# Designing a minibinder against a sigma-70 factor

How can a small protein hold on to a helical surface where greasy side chains lie among charged ones? It must cover the nonpolar patches without leaving polar groups short of partners. That is the problem posed by this site on an RNA polymerase sigma-70 factor from Porphyromonadaceae.

Target sequence: MYSSVYKINIEDKAVFKSLFNDFFVTLCLFAERYVEEPEMAADIVQESFVKLWQNRKNFNYLHQVKSFLYVSVRNLALNEIKHKRVEEAYRDWAGEGFRLWGEEVIEEESYRLLMQAIQKLPAQCRRVIMLAMEGKANKEIAEELGVSDGTVHSLKKTAYRRLREDLKHYFYLFILLMHSVQ

Starting binder: SRRRRERMVLNLVKSMVDQYQDDVDDDEDGDDGEEKRRKLREMERALRFHERNGVSAIALAFAVLAILA

Structure prediction before any mutation:
């Protein structure tokens, strides 16, 4: 688990190998939702890492590397589906299949990042946010915490500013999630 | 459950928008006021897009955070 911003030097071979070991299985599971064959999924993931290495100078942050890998794996896997059974695969893809196969992994990572950022908030900010997520209005939150309505308003302002700053480098995840809708 | 998680994240999004709306209502003029009203319109547009197209609540949350950045 890392801070909200994590710099990474993937030109360093040891760092690159660590990245491979950390994400290989997760990416293979992601690819298997498209191609079904474990060996094909591994080939796709390996090719994606080769592409990452070839472009290694373009990356400074872990979230950029993650985005590149997921997009590359997805694109290569989709090309494999095209070459095998386009008509049958397209019908499954156009329905619920696409959302089920790739989007859930990205949603889980996005949710994990949001929860992680909430956990890093100062204690009163975190308590206010958790109550807001339960659907409670400011007055209900103020009563439960024994503070004024103005204090709840101020704590929310602080909390949302911190969430924005902690998550700003992960906004690309919204783009990936939106791709399945449009 | 996935449905409960979806509701919790959507509640957070609505709370962020409500908080920002309060800031806009308190700001009566200036260039900051126009920028805040623009961001509010963008967030309201994203909420309507979610309602019409079924975008996940987590995607909406990151969109709202990006607008506020």
């Amino acid at each position: 688990m890392y801070s909200s911003v994590y710099k990474i030097n993937i030109e360093d071979k040891a760092v690159f190998k660590s990245l491979f070991n950390d994400f290989f299985v997760t990416l293979c599971l992601f690819a298997e939702r498209y191609v079904e064959e474990p060996e094909m999924a591994a080939d796709i993931v390996q090719e994606s890492f080769v592409k990452l290495w070839q472009n290694r100078k373009n990356f400074n942050y872990l979230h950029q590397v993650k985005s590149f890998l997921y997009v590359s794996v997805r694109n290569l896997a989709l090309n494999e589906i095209k070459h095998k059974r386009v008509e049958e695969a397209y019908r499954d893809w156009a329905g619920e299949g696409f959302r089920l196969w790739g989007e859930e992994v990205i949603e889980e990572e996005s949710y994990r990042l949001l929860m992680q950022a909430i956990q890093k908030l100062p204690a009163q900010c975190r308590r206010v946010i958790m109550l807001a997520m339960e659907g409670k209005a400011n007055k209900e939150i103020a009563e439960e915490l024994g503070v004024s309505d103005g204090t709840v308003h101020s704590l929310k302002k602080t909390a949302y500013r911190r969430l924005r700053e902690d998550l700003k480098h992960y906004f690309y995840l919204f783009i990936l999630l939106m791709h399945s809708v449009q | 459950s996935r449905r409960r998680r979806e509701r919790m994240v959507l509640n957070l999004v609505k709370s962020m928008v409500d908080q920002y709306q309060d800031d806009v209502d308190d700001d009566e003029d200036g260039d900051d006021g126009e920028e805040k009203r623009r961001k509010l319109r963008e967030m309201e547009r994203a909420l309507r897009f979610h309602e019409r197209n079924g975008v996940s609540a987590i995607a909406l949350a990151f969109a709202v955070l990006a607008i506020l950045a």

All structures and outcomes here come from computational prediction, not from experiment.

The binder has 69 residues and three helices; every residue discussed with a number above 100 belongs to the target. Binder helix 1 runs past Y111, M133, Y160 and H153, while helix 3 lies against a largely nonpolar stretch including L114, L167, F171 and F174. Each variant is compared with the current lead, initially the starting binder.

## 1. Position 19

Problem: Q19, in helix 1, hydrogen-bonds to H153 and rests against it and Y160. What follows from Q to N at position 19?

Solution: Predicted affinity rises, and this variant becomes the current lead. N19 still hydrogen-bonds to H153 and also touches K156. Binder D23 gains a hydrogen bond to H153 and a salt bridge to K157, and L12 reaches I129, though A69 leaves F171. The shorter amide may let the helix settle closer.

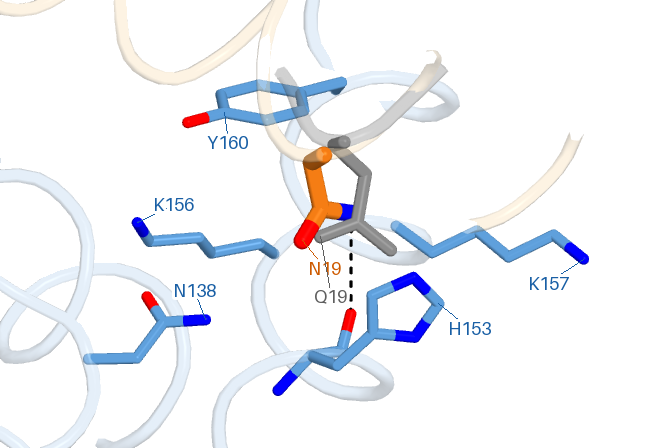
Q to N at position 19 beside H153, K156 and Y160, with the old side chain gray, the new one orange and target residues blue. The close-ups each come from a single predicted structure, whose polar contacts are dashed; a bond that most other predictions lack is treated as absent in the text.

## 2. Positions 3, 8 and 45

Problem: M8 lies against M133, while R3 and R45 have no lasting target contact. What about R to A at position 3, M to L at position 8 and R to A at position 45?

Solution: Predicted affinity is about the same, so the lead stands. L8 also meets M133, and neither alanine engages the target.

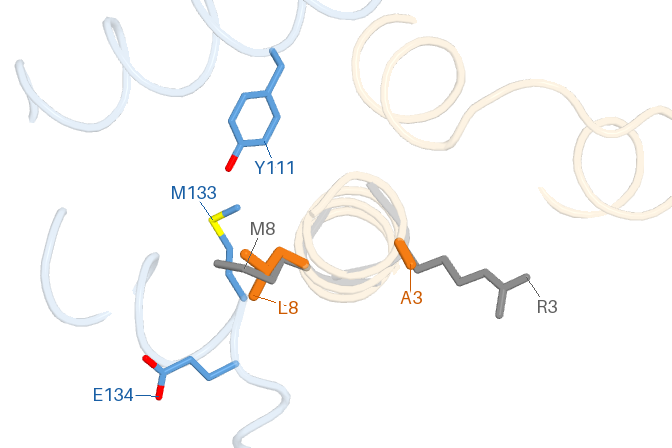
M to L at position 8 and R to A at position 3, with target Y111, M133 and E134.

## 3. Position 61

Problem: A61, in helix 3, makes no regular contact with the target. Does A to L at position 61 matter?

Solution: The modelled interface neither improves nor deteriorates, and the mutation is dropped. L61 reaches L114, and L68 settles against R164. Perhaps little is gained because binder L12 and I58 already cover L114.

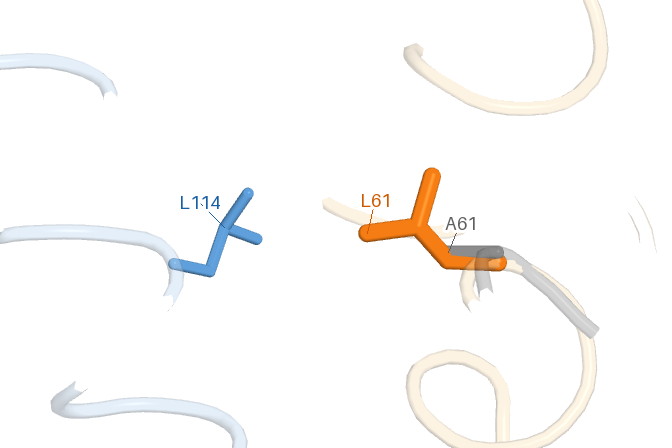
A to L at position 61, with target L114.

## 4. Positions 23, 58 and 68

Problem: D23 bonds to H153 and K157; I58 touches E107, S110, Y111 and L114; L68 grazes Y160 and R164. What comes of D to N at position 23, I to V at position 58 and L to M at position 68?

Solution: Predicted affinity holds steady, and the lead stays. N23 gives up the hydrogen bond and salt bridge, V58 falls short of L114, and M68 remains peripheral. The lost contacts seem dispensable, at least in this combination.

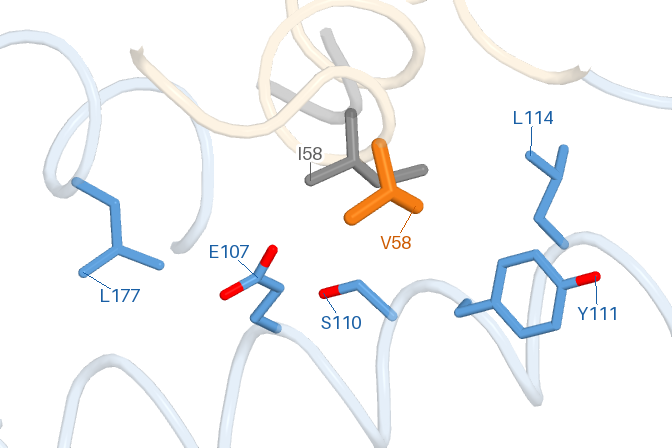
I to V at position 58, with target E107, S110, Y111 and L114.

## 5. Positions 12, 16 and 69

Problem: L12 nestles among L114, I129, M133 and Y160, M16 leans on Y160, and A69 touches R164. How does the binder fare with L to V at position 12, M to F at position 16 and A to I at position 69?

Solution: The modelled interface deteriorates, so the variant is set aside. V12 retains only M133. F16 stays on Y160, adding a backbone hydrogen bond, while N19 loses that tyrosine and I69 meets F171. Valine probably underfills the space leucine occupied, although no mutation is isolated here.

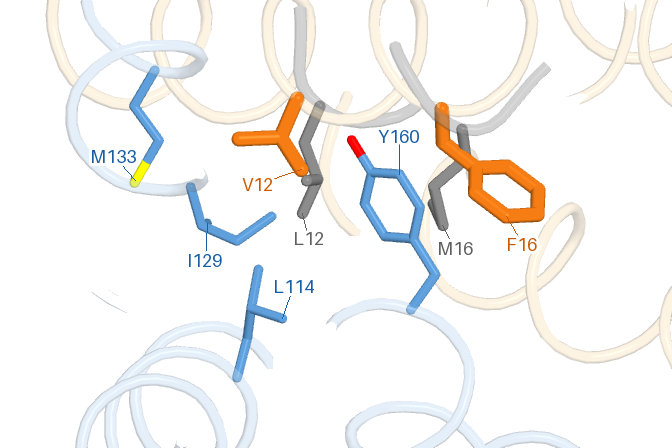
L to V at position 12 and M to F at position 16, with target L114, I129, M133 and Y160.

## 6. Position 8

Problem: M8 rests on M133. What does M to L at position 8 do alone?

Solution: No change in affinity is expected, and the lead keeps M8. Leucine makes the same contact, suggesting that either nonpolar side chain serves.

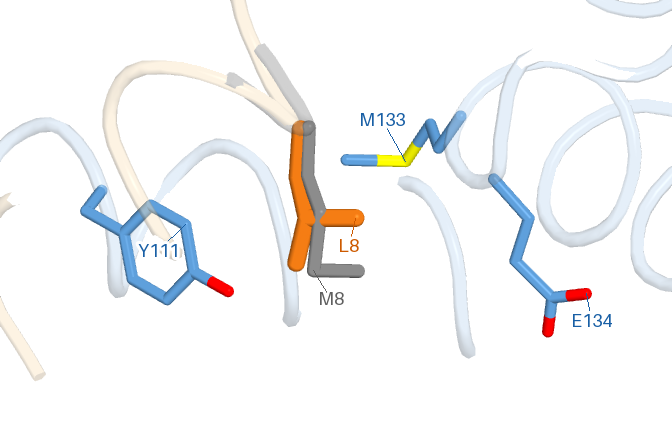
M to L at position 8, with target Y111, M133 and E134.

## 7. Position 66

Problem: A66, late in helix 3, sits against F171. How does A to S at position 66 turn out?

Solution: Predicted affinity stays level, and the lead is unchanged. S66 still touches the ring, apparently small enough to fit despite its hydroxyl.

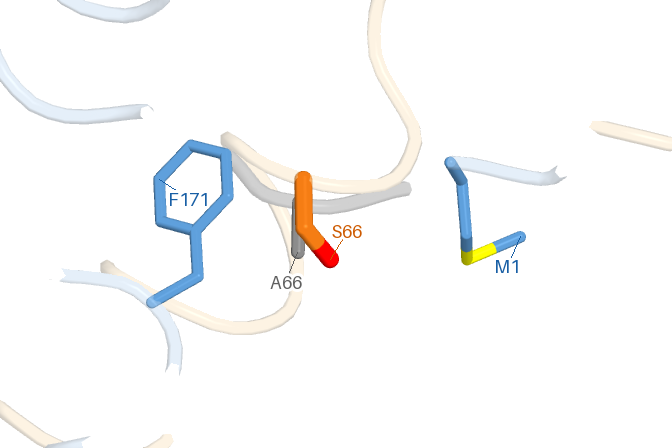
A to S at position 66, with target F171.

## 8. Position 5

Problem: R5, in helix 1, forms a salt bridge with E108 and lies against Y111. What is the effect of R to K at position 5?

Solution: The modelled interface is comparable, and R5 stays. Lysine preserves both interactions, presumably because it too carries a positive charge on a long hydrocarbon stem.

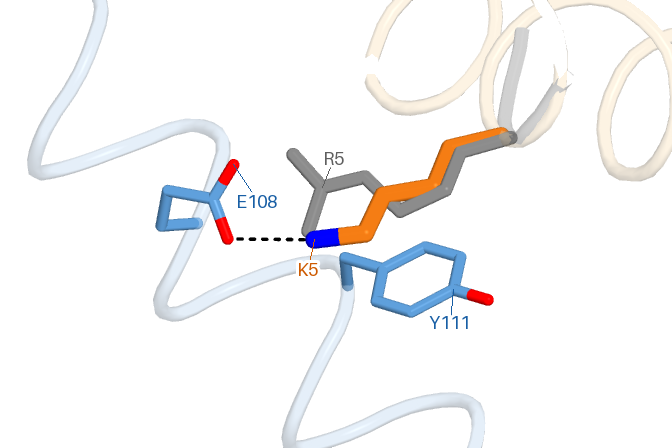
R to K at position 5, with target E108 and Y111.

## 9. Positions 23, 55 and 58

Problem: D23 pairs with H153 and K157, loop residue V55 contacts M178 and V181, and I58 spans E107, S110, Y111 and L114. What happens with D to E at position 23, V to A at position 55 and I to R at position 58?

Solution: Predicted affinity falls, and the lead is retained. E23 merely rests against K157, A55 only brushes V181, and R58 trades L114 for a salt bridge and hydrogen bond with E107. Variant 4 tolerated similar losses at 23 and 58, so suspicion falls on thinner packing at 55 or the cost of confining arginine in a partly nonpolar spot.

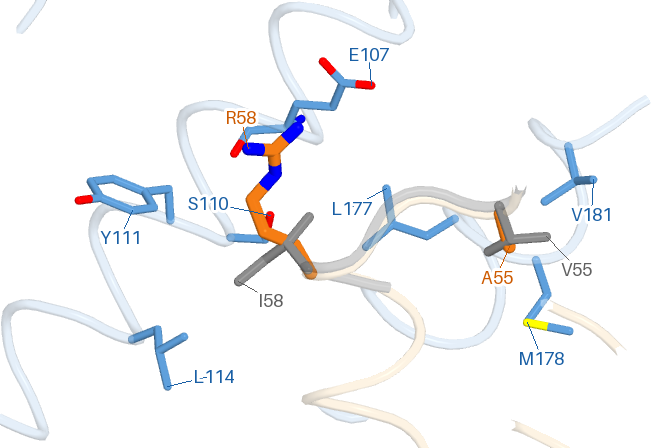
I to R at position 58 and V to A at position 55, with target E107, L114, M178 and V181.

## 10. Positions 16, 66 and 69

Problem: M16 touches Y160, A66 touches F171, and A69 touches R164. Where do M to I at position 16, A to S at position 66 and A to P at position 69 take us?

Solution: Together they are expected to enhance affinity, and all three enter the current lead. I16 and S66 keep their partners, P69 skims R161 and R164, and L68 now lies against Y160. However, L12 loses I129, N19 loses Y160 and L65 loses R164, so the contacts offer no clear explanation. S66 alone was neutral, which points toward I16, P69 or the combination.

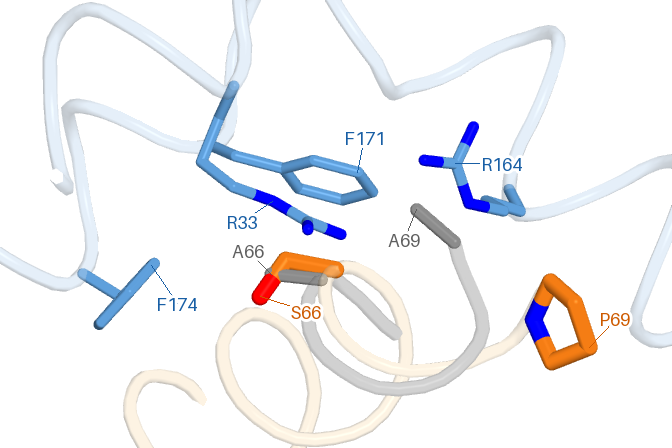
A to S at position 66 and A to P at position 69, with target R164, F171 and F174.

## 11. Positions 8, 28 and 42

Problem: M8 contacts M133, whereas E28 and E42 have no stable target partner. What results from M to L at position 8, E to D at position 28 and E to Q at position 42?

Solution: Predicted affinity is essentially unchanged, and none is adopted. L8 keeps M133, the other two remain unengaged, and binder D22 slips off H153 at no evident cost.

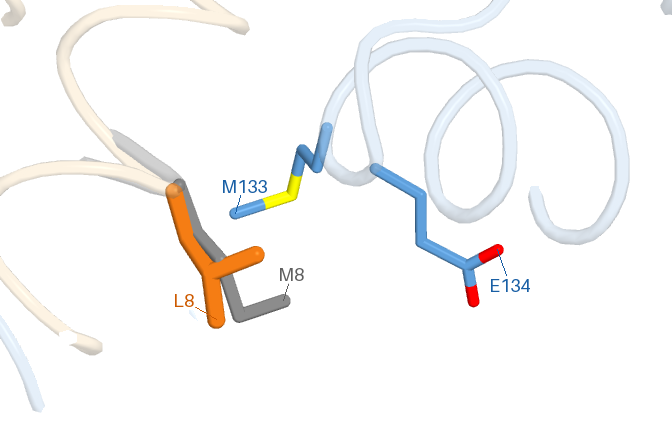
M to L at position 8, with target M133 and E134.

## 12. Positions 20, 32 and 45

Problem: Y20, D32 and R45 all lack persistent target contacts. What do you expect from Y to H at position 20, D to E at position 32 and R to A at position 45?

Solution: The modelled interface is on a par with the lead, which stays. D22 again loses H153, but the new side chains find no partners, probably explaining the indifference.

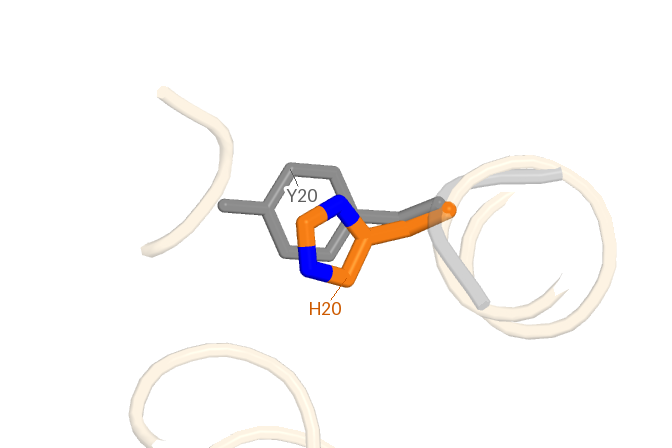
Y to H at position 20, with no target residue near enough to show.

## 13. Position 8

Problem: M8 still lies on M133. How does M to L at position 8 behave alone in the present lead?

Solution: Again predicted affinity is similar, and methionine remains. Leucine covers M133 in this background too.

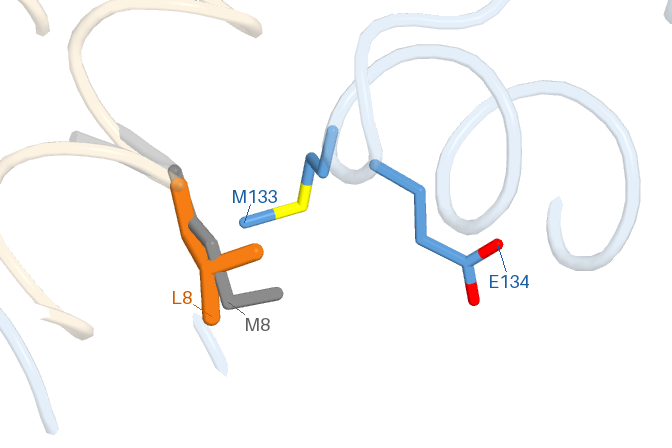
M to L at position 8, beside target M133 and E134.

## 14. Position 61

Problem: A61 still has no regular partner. What does A to L at position 61 do now?

Solution: It is expected to leave affinity much as it was, and is not kept. L61 meets L114, L12 regains I129 and L65 exchanges L163 for R164, while I58 loses Y111. The extra bulk seems to redistribute packing without net benefit.

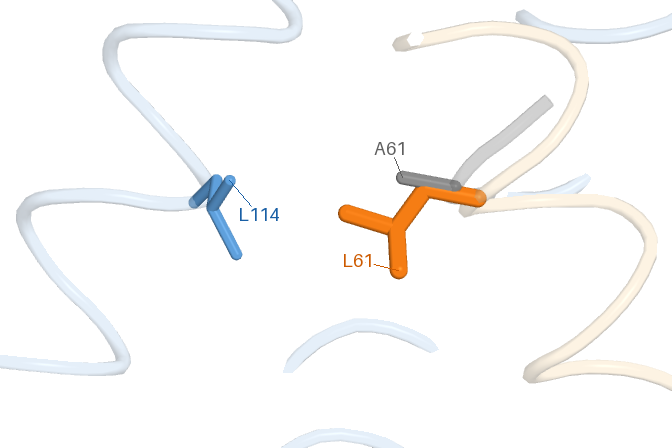
A to L at position 61, beside target L114.

## 15. Position 24

Problem: V24, in helix 1, has no sustained target contact. What about V to A at position 24?

Solution: Predicted affinity is no different to speak of, so V24 stays. Alanine is likewise out of contact.

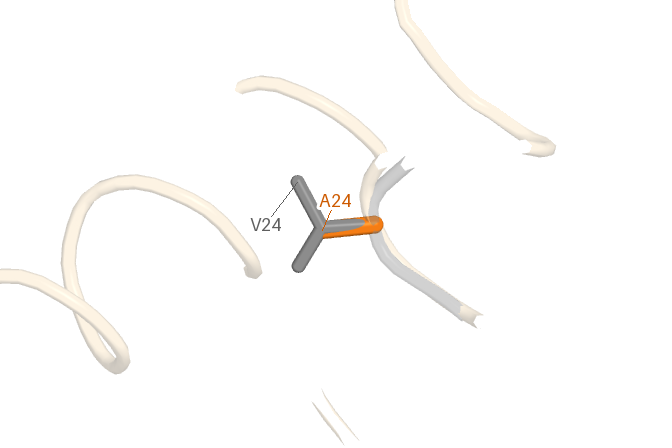
V to A at position 24, with no target residue close enough to draw.

## 16. Positions 59, 67 and 68

Problem: A59 touches L177, I67 has no steady partner, and L68 rests on Y160 with a backbone hydrogen bond to R164. What follows from A to V at position 59, I to D at position 67 and L to E at position 68?

Solution: Predicted affinity is far lower, and the lead stands. V59 keeps L177, D67 hardly reaches R164, and E68 loses both partners. F49 also leaves M178, and L65 leaves L163. Two acids replacing nonpolar residues may unsettle the end of helix 3, though crowding by V59 could contribute.

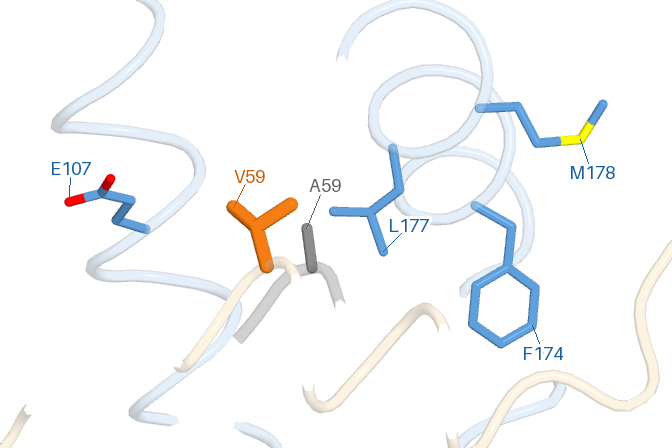
A to V at position 59, with target E107, F174, L177 and M178.

## What this target asks of a binder

The best design is variant 10, which carries N19, I16, S66 and P69. Its interface is confidently modelled, and its predicted affinity is higher than the starting binder's.

Final sequence: SRRRRERMVLNLVKSIVDNYQDDVDDDEDGDDGEEKRRKLREMERALRFHERNGVSAIALAFAVLSILP

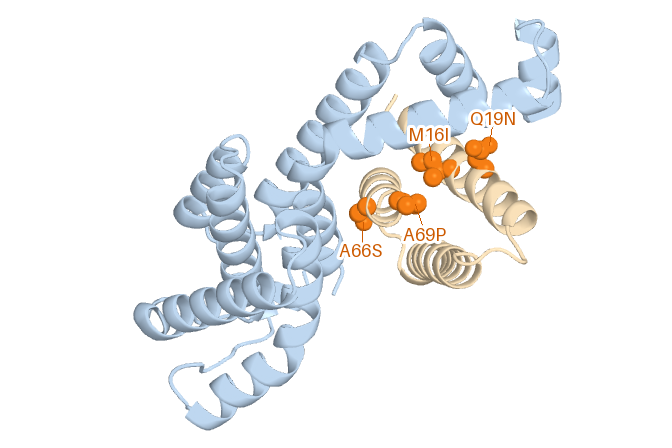
The whole final complex, target pale blue and binder pale orange, with side chains that differ from the start as orange spheres.

Along helix 1, the predictions favor asparagine over glutamine at 19, facing H153 and K156, and a nonpolar core of L12 and I16 against L114, M133 and Y160. Position 8 accepts methionine or leucine, and position 5 accepts arginine or lysine opposite E108. N11 and S15 supply hydrogen bonds but were never varied.

On the other side of the interface, they favor keeping V55, I58 and L68 nonpolar, with small residues at 59 and 66. F49, F62 and L65, also untested, cover M178, F174, F171 and their neighbors. Extra bulk at 61 and mutations away from the interface bring no predicted gain.

The changes to avoid, each seen only in combination, are shrinking 12 or 55, placing arginine at 58 and, above all, the pairing of acids at 67 and 68 with valine at 59. A nearby opposite charge on the target appears to be a poor reason to give up nonpolar packing.